# Editing a nanobody against a Cellulosilyticum phage head-tail adaptor

The target is a phage head-tail adaptor from Cellulosilyticum.

Target sequence: MRYIKFTLEQLVRVQDALGQWKESWEPIQDISVATSSKLYSTVTDDAVYRKYAPTGITMFKGFEKRGTYRILNNDITYEVQSFNTDSRITQLLLKEVVMSE

Starting nanobody, numbered sequentially along the chain: QVQLVESGGGLVQAGDSLRLSCAASGLTSSNVRMGWFRQAPGREREFVASINWRTGRTYGTDSVKGRFAISRDNAKNTMYLQMNSLKPEDTAVYYCAAREPDGYYGEYRYWGQGTQVTVSS

Predicted complex (target, then binder):
């Protein structure tokens, strides 16, 4: 299993000069994540329901319970759909994101 | 009550260094993340660097990596921004800010008054 470096970013809110809250991705740190792909549908007579479901594992434990996160490098961006820090390693459910904006 | 007070700004020449300080009081959680933001005239406020208060881990934006270093002194509850090799484009009001766990994701609720940094060519 190969670990790759990603920048971990957290969605934060920052007030602008007019007092309006704006969302921004704050870089938190680099983390190492081993990613894999997993088909999560087994409907045998309907292949259209098979979906790519990227997962990850990492030794990083610093996810805030209510936090919203993404991980990215030069090649790919993943939203972190969920994280489970209950064991020695953190398990991640990921969603690949196309950065159109 | 939480208060953040910046100091150390001033007028300098390109290539000079400055160190900004942010004295913090009233923070009750070790899980706070503190950061420096800056705002140039006519531009949106932008992230510069941050530090996790508990772990000491830091991150700085790409435009300042290698030139700026964030640090802390836990005994004095003070965060620093060491700014080296300053360029005219670093001219801005620099704000320290903090976010604590408060039931909503990532709100930077506490802000200092800002300190002006002006870099002349």
């Amino acid at each position: 299993m190969r670990y790759i470096k990603f920048t971990l970013e957290q969605l934060v809110r920052v007030q602008d000069a007019l007092g309006q809250w704006k969302e921004s991705w704050e870089p938190i740190q680099d983390i190492s994540v081993a990613t894999s792909s997993k088909l999560y549908s087994t409907v045998t007579d309907d292949a259209v329901y098979r979906k790519y479901a990227p997962t990850g594992i990492t030794m990083f434990k610093g996810f805030e319970k209510r936090g919203t996160y993404r991980i990215l490098n030069n090649d790919i961006t993943y939203e972190v759909q969920s994280f489970n820090t209950d064991s020695r390693i953190t398990q991640l459910l990921l969603k690949e994101v196309v950065m159109s904006e | 009550q939480v208060q953040l007070v910046e100091s150390g700004g001033g007028l300098v020449q390109a290539g000079d260094s400055l160190r900004l300080s942010c004295a913090a009081s009233g923070l009750t959680s070790s899980n706070v993340r503190m950061g420096w933001f800056r705002q140039a005239p006519g531009r949106e406020r932008e992230f510069v660097a941050s530090i996790n208060w508990r772990t000491g881990r830091t991150y700085g934006t790409d435009s300042v990596k290698g030139r700026f270093a964030i640090s802390r002194d836990n005994a004095k509850n003070t965060m620093y921004l060491q700014m080296n090799s300053l360029k005219p484009e670093d001219t801005a009001v620099y704000y320290c800010a903090a976010r604590e766990p408060d039931g909503y994701y990532g709100e930077y609720r506490y802000w200092g008054q800002g300190t002006q940094v002006t870099v002349s060519s």

All structures and outcomes here are computed predictions, and none has been checked at the bench.

## Tyrosine 108 to valine

The first variant changes tyrosine 108 to valine in the binder's CDR3. The tyrosine rests against target Val12 and Glu26, hydrogen-bonds to that glutamate, and pairs its backbone with that of target Arg13.

Computed binding drops sharply, so the starting sequence remains the working design. The variant cannot be placed reliably on the target. Valine probably lacks the reach to cover the same surface, and its side chain offers no hydrogen bond to Glu26.

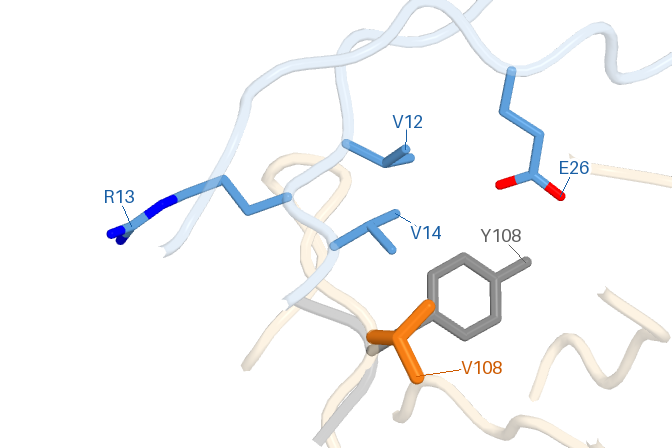
Tyrosine 108 to valine, with the old side chain in gray, the new one in orange, and target Val12, Arg13, Val14 and Glu26 in blue. Dashes in these pictures mark polar contacts in a single prediction; the discussion ignores those that don't recur across predictions.

## Glycine 103 to threonine and glycine 106 to glutamate

Two CDR3 edits come together: glycine 103 to threonine and glycine 106 to glutamate. Gly103 has no consistent partner on the target, while Gly106 forms a backbone hydrogen bond with target Arg13.

The pair is predicted to be very damaging and is dropped. No dependable binding geometry emerges. Glycine allows backbone turns that other residues resist, so the loop may lose its shape, but neither edit can be blamed individually.

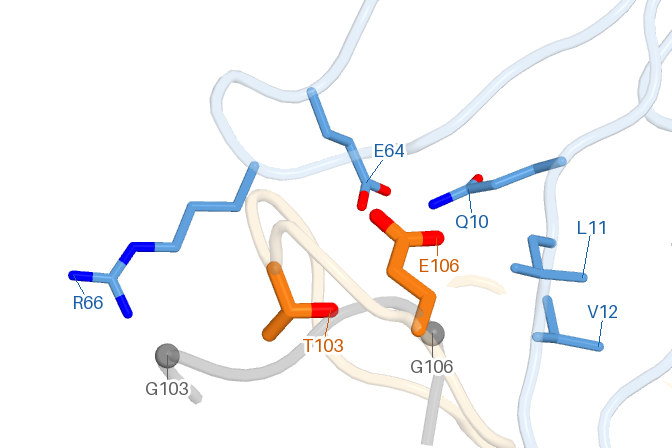
Glycine 103 to threonine and glycine 106 to glutamate, with target Gln10, Leu11, Val12, Glu64 and Arg66.

## Serine 50 to valine and tyrosine 104 to valine

This variant changes serine 50 to valine in CDR2 and tyrosine 104 to valine in CDR3. The serine hydrogen-bonds to target Glu26, and the tyrosine only grazes target Arg13.

Computed binding goes up, and both edits enter the working design. Val50 just brushes target Glu26 and Pro27, as Val104 does target Arg66. Elsewhere, binder Phe47 gains packing against target Val12 and Trp25, while binder Arg33 loses its contact with target Ile28. The benefit may come from a better-seated framework more than from the valines' own contacts, and it cannot be assigned to either edit.

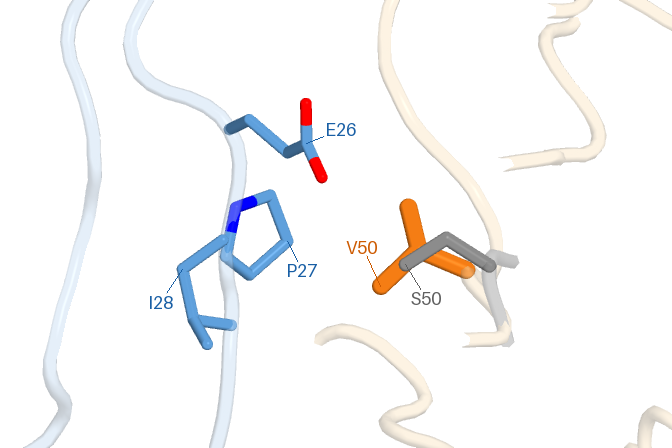
Serine 50 to valine, beside target Glu26, Pro27 and Ile28.

## Proline 101 to phenylalanine

Next is proline 101 to phenylalanine, at a CDR3 position that makes no lasting contact with the target.

The edit is expected to help and is carried forward. Phe101 lies against target Glu64, and binder Arg33 regains its packing with target Ile28. A larger hydrophobic side chain plausibly reaches the carbon portion of the glutamate, and removing proline may also let the loop adjust.

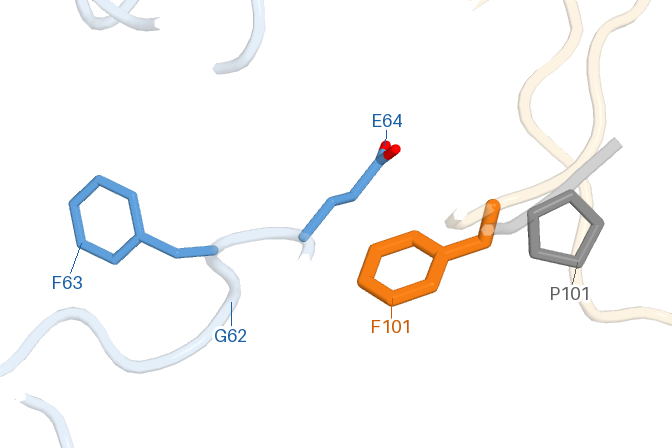
Proline 101 to phenylalanine, near target Gly62, Phe63 and Glu64.

## Arginine 33 to lysine and tyrosine 59 to leucine

Here arginine 33 to lysine in CDR1 accompanies tyrosine 59 to leucine in CDR2. In the working design, Arg33 touches target Glu26 and Ile28 and forms a salt bridge with the glutamate. Tyr59 hydrogen-bonds to target Thr7 and lies across Pro27, Ile28 and Gln29.

Together they are expected to hurt badly, and neither is kept. The prediction settles on no trustworthy complex. Lysine keeps the charge but not arginine's broad hydrogen-bonding group, and leucine has neither ring nor hydroxyl, so either loss could matter.

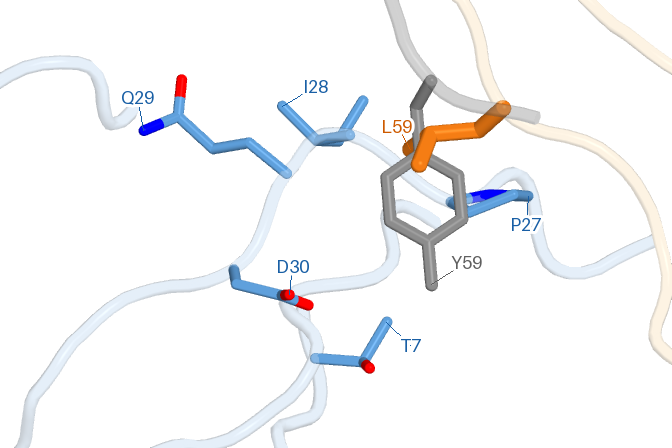
Tyrosine 59 to leucine, with target Thr7, Pro27, Ile28, Gln29 and Asp30.

## Aspartate 102 to leucine

This edit takes CDR3 aspartate 102 to leucine. Asp102 sits against target Glu64 and shares a backbone hydrogen bond with it, which brings the negative charges close together. It also hydrogen-bonds to the backbone of target Lys65.

Computed binding falls steeply, so the aspartate stays. Leu102 finds no stable contact with the target. The hydrogen bonds appear to be worth more than relief from charge repulsion, and a leucine side chain cannot accept a bond from the target's backbone.

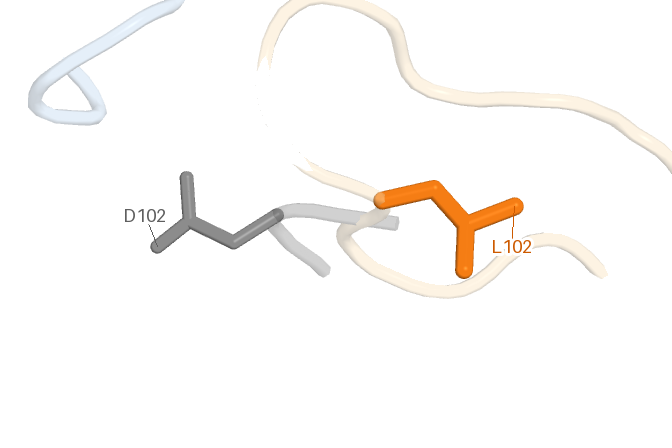
Close-up of the binder edit aspartate 102 to leucine.

## Valine 50 to phenylalanine and tyrosine 59 to isoleucine

Both edits fall in CDR2: valine 50 to phenylalanine and tyrosine 59 to isoleucine. Val50 lightly touches target Glu26 and Pro27, while Tyr59 covers target Pro27 through Gln29 and bonds to Thr7.

This variant is predicted to be highly damaging and is set aside. Phe50 presses on target Pro27, and Ile59 still contacts Pro27 through Gln29, but the Thr7 hydrogen bond is gone. That loss, the extra bulk at position 50, or both could be responsible.

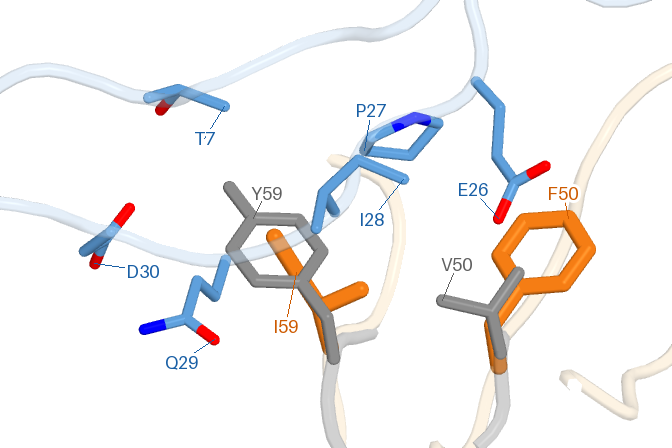
Valine 50 to phenylalanine and tyrosine 59 to isoleucine, with target Thr7 and Glu26 through Asp30.

## Tyrosine 59 to isoleucine

Now tyrosine 59 to isoleucine is made alone, replacing the binder side chain that spans target Pro27 through Gln29 and reaches Thr7.

Computed binding goes far down, and the working design keeps its tyrosine. This time the nanobody has no well-defined position on the target. The edit is therefore costly even without phenylalanine at position 50, probably because a short, branched side chain replaces neither the flat ring nor its hydroxyl.

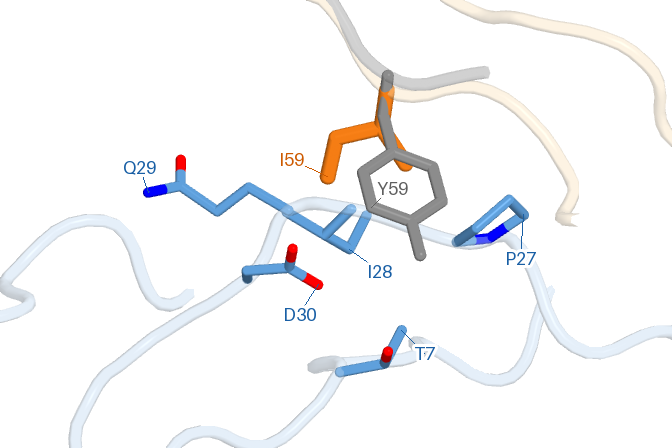
Tyrosine 59 to isoleucine, beside target Thr7 and Pro27 through Asp30.

## Arginine 33 to tyrosine and tyrosine 108 to isoleucine

This variant combines arginine 33 to tyrosine with tyrosine 108 to isoleucine. Both original binder residues engage target Glu26, Arg33 through a salt bridge and Tyr108 through a hydrogen bond. They also touch target Ile28 and Val12, respectively.

The combination is expected to hurt severely and is discarded. No reliable contacts can be read from it. Removing two partners of Glu26 is a plausible cause, and the result agrees with the earlier valine at position 108, though it isolates neither edit.

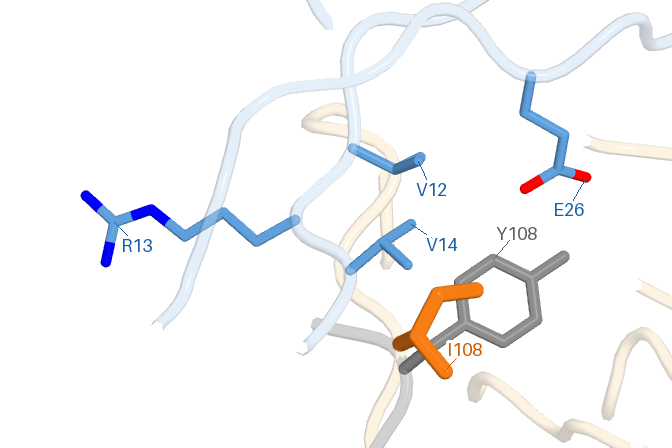
Tyrosine 108 to isoleucine, with target Val12, Arg13, Val14 and Glu26.

## Tyrosine 59 to asparagine and arginine 109 to tryptophan

The binder edits are tyrosine 59 to asparagine and arginine 109 to tryptophan. Tyr59 holds target Thr7 and the Pro27 to Gln29 stretch, whereas Arg109 in CDR3 only skims target Trp21.

A large fall in computed binding leaves the working design unchanged. The variant's placement is too uncertain to interpret. Asparagine can hydrogen-bond but is likely too short to stand in for tyrosine, and the bulky tryptophan may add a cost of its own.

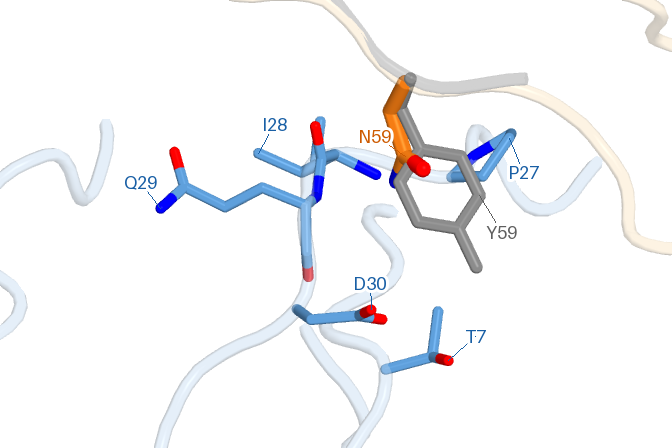
Tyrosine 59 to asparagine, near target Thr7 and Pro27 through Asp30.

## Arginine 99 to asparagine and tyrosine 105 to phenylalanine

Within CDR3, arginine 99 to asparagine is paired with tyrosine 105 to phenylalanine. Arg99 forms salt bridges with target Glu26 and Glu64, hydrogen-bonds to Gln10 and leans on Val12. Tyr105 rests against target Arg13.

These edits are predicted to be strongly damaging and are not retained. No convincing bound arrangement appears. The arginine is the likelier loss, since asparagine has neither its charge nor its length while phenylalanine preserves the tyrosine's ring, but neither edit is tested alone.

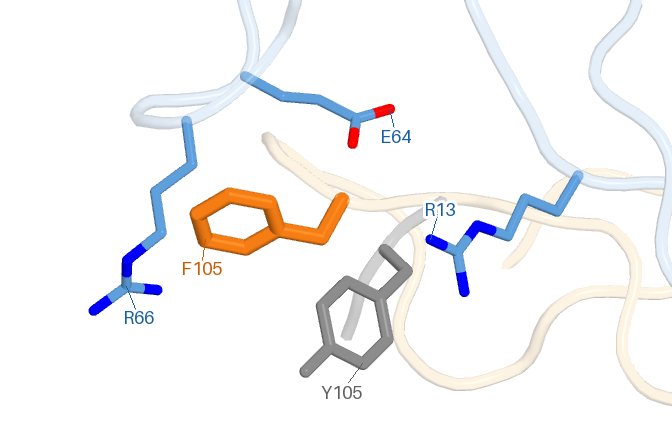
Tyrosine 105 to phenylalanine, with target Arg13, Glu64 and Arg66.

## Valine 50 to lysine

The single edit valine 50 to lysine replaces a binder residue in glancing contact with target Glu26 and Pro27.

It is expected to hurt a great deal, so valine stays. The model cannot dock the variant with any certainty. Although lysine could in principle pair with Glu26, binder Arg33 and Arg99 already do so. Another long, positive side chain may crowd that space and repel its neighbors.

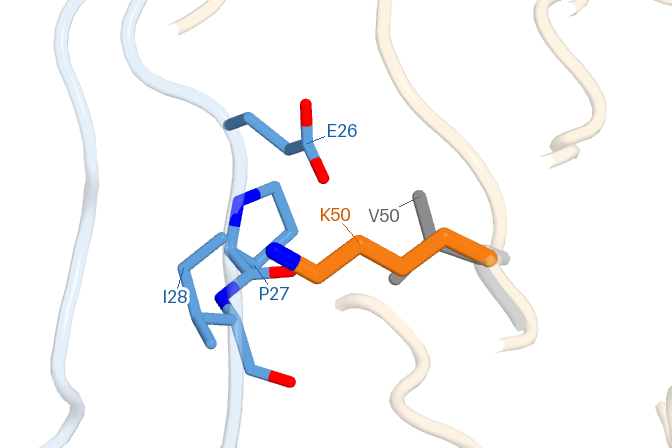
Valine 50 to lysine, beside target Glu26, Pro27 and Ile28.

## Arginine 33 to methionine and aspartate 102 to arginine

This variant changes binder arginine 33 to methionine and aspartate 102 to arginine. Arg33 pairs with target Glu26 and touches Ile28, while Asp102 hydrogen-bonds to target Glu64 and Lys65.

Computed binding is much lower, and both edits are left behind. With no credible complex, there is no evidence that the new arginine reaches Glu64. Losing the Glu26 salt bridge or the bond to the Lys65 backbone could each explain the drop.

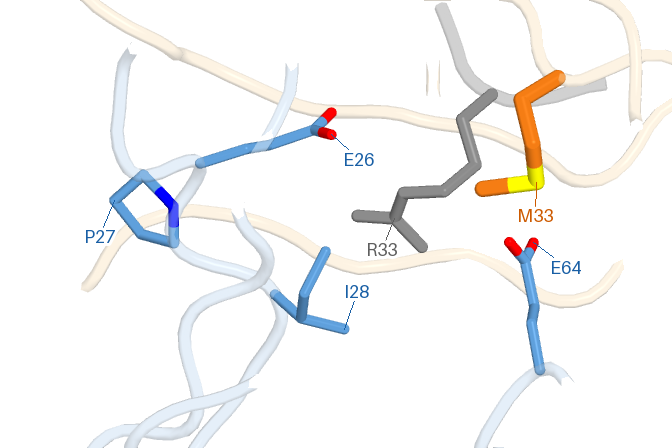
Arginine 33 to methionine, with target Glu26, Pro27, Ile28 and Glu64.

## Tyrosine 108 to histidine

Changing tyrosine 108 to histidine puts a different ring at the binder position that meets target Val12, Arg13 and Glu26.

The swap is predicted to be very damaging, and Tyr108 is retained. The variant's position on the target is unresolved. Histidine is aromatic and can donate a hydrogen bond, but it is shorter and more polar. Taken with the valine result, this suggests that the site needs tyrosine's reach and packing surface.

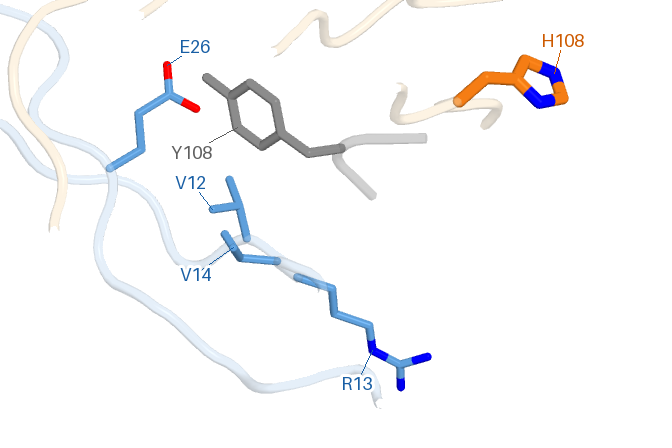
Tyrosine 108 to histidine, near target Val12, Arg13, Val14 and Glu26.

## Phenylalanine 101 to isoleucine

The edit phenylalanine 101 to isoleucine revisits the CDR3 position whose ring lies against target Glu64.

It is predicted to be advantageous and joins the working design. Ile101 keeps the Glu64 contact, and binder Arg33 gains a hydrogen bond to the backbone of target Pro27. An aromatic ring is apparently unnecessary here, and a more compact hydrophobic side chain may let the neighboring loop settle closer.

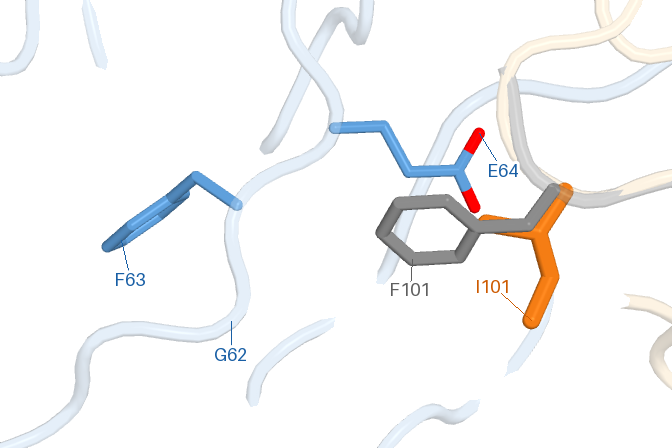
Phenylalanine 101 to isoleucine, beside target Gly62, Phe63 and Glu64.

## Glycine 106 to methionine and glutamate 107 to serine

These adjacent CDR3 edits are glycine 106 to methionine and glutamate 107 to serine. Gly106 pairs with the backbone of target Arg13. Glu107 forms a salt bridge with that arginine and packs against both it and target Trp21.

Computed binding is essentially unchanged, so the pair is predicted to be tolerated but is not adopted. Met106 preserves the backbone bond and adds contacts with target Val12 and Arg66. Ser107 retains only the Trp21 contact, and binder Tyr105 no longer rests on Arg13. The gains and losses may roughly cancel.

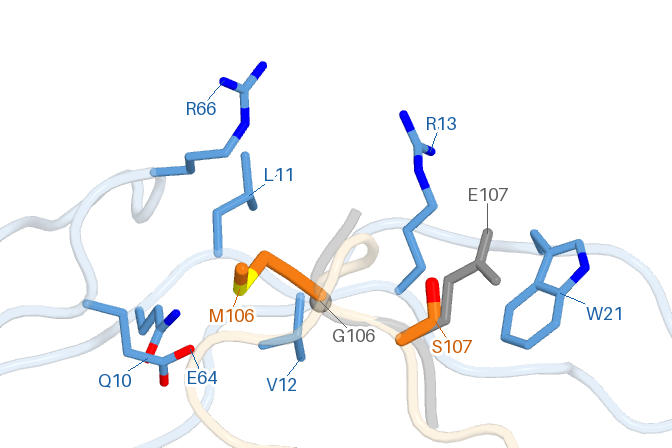
Glycine 106 to methionine and glutamate 107 to serine, with target Gln10 through Arg13, Trp21, Glu64 and Arg66.

## The final design and what the target favors

The best design carries serine 50 to valine, proline 101 to isoleucine and tyrosine 104 to valine. Its computed binding is far better than that of the start, and its interface is predicted with confidence.

Final sequence: QVQLVESGGGLVQAGDSLRLSCAASGLTSSNVRMGWFRQAPGREREFVAVINWRTGRTYGTDSVKGRFAISRDNAKNTMYLQMNSLKPEDTAVYYCAAREIDGVYGEYRYWGQGTQVTVSS

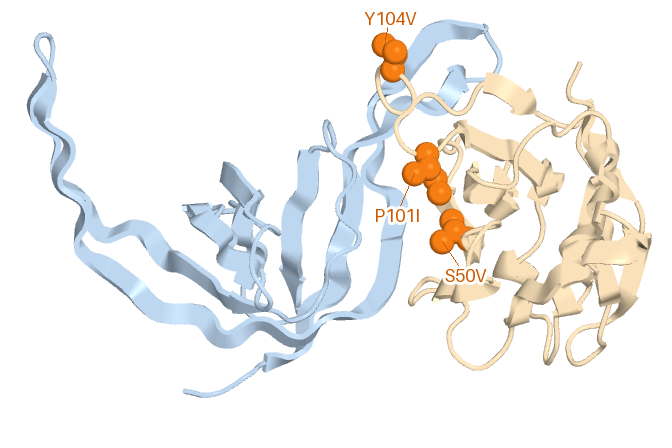
The whole final complex, with the target in pale blue, the binder in pale orange and the side chains that differ from the start as orange spheres.

The predictions favor a binder that surrounds target Glu26 with arginines at positions 33 and 99 and tyrosine at 108, while Tyr59 covers target Pro27 through Gln29 and hydrogen-bonds to Thr7 and Asp30. Single edits support both tyrosines, whereas the case for the arginines rests on their contacts and on paired edits.

At the target's Glu64 and Lys65 loop, the preferred combination is a hydrophobic residue at binder position 101, with isoleucine ahead of phenylalanine, and a hydrogen-bonding aspartate at 102. Binder positions 106 and 108 pair with the backbone of target Arg13, and 106 need not be glycine to do so. Framework residues Phe37, Phe47 and Trp111 add aromatic packing, though no variant tests them.

The predictions argue against shortening Tyr59 or Tyr108, removing Asp102 merely because it sits near another acid, or putting lysine at position 50, where a small, uncharged side chain looks safest. The computed gains come from positions that start with little target contact, with the heavily engaged side chains left in place.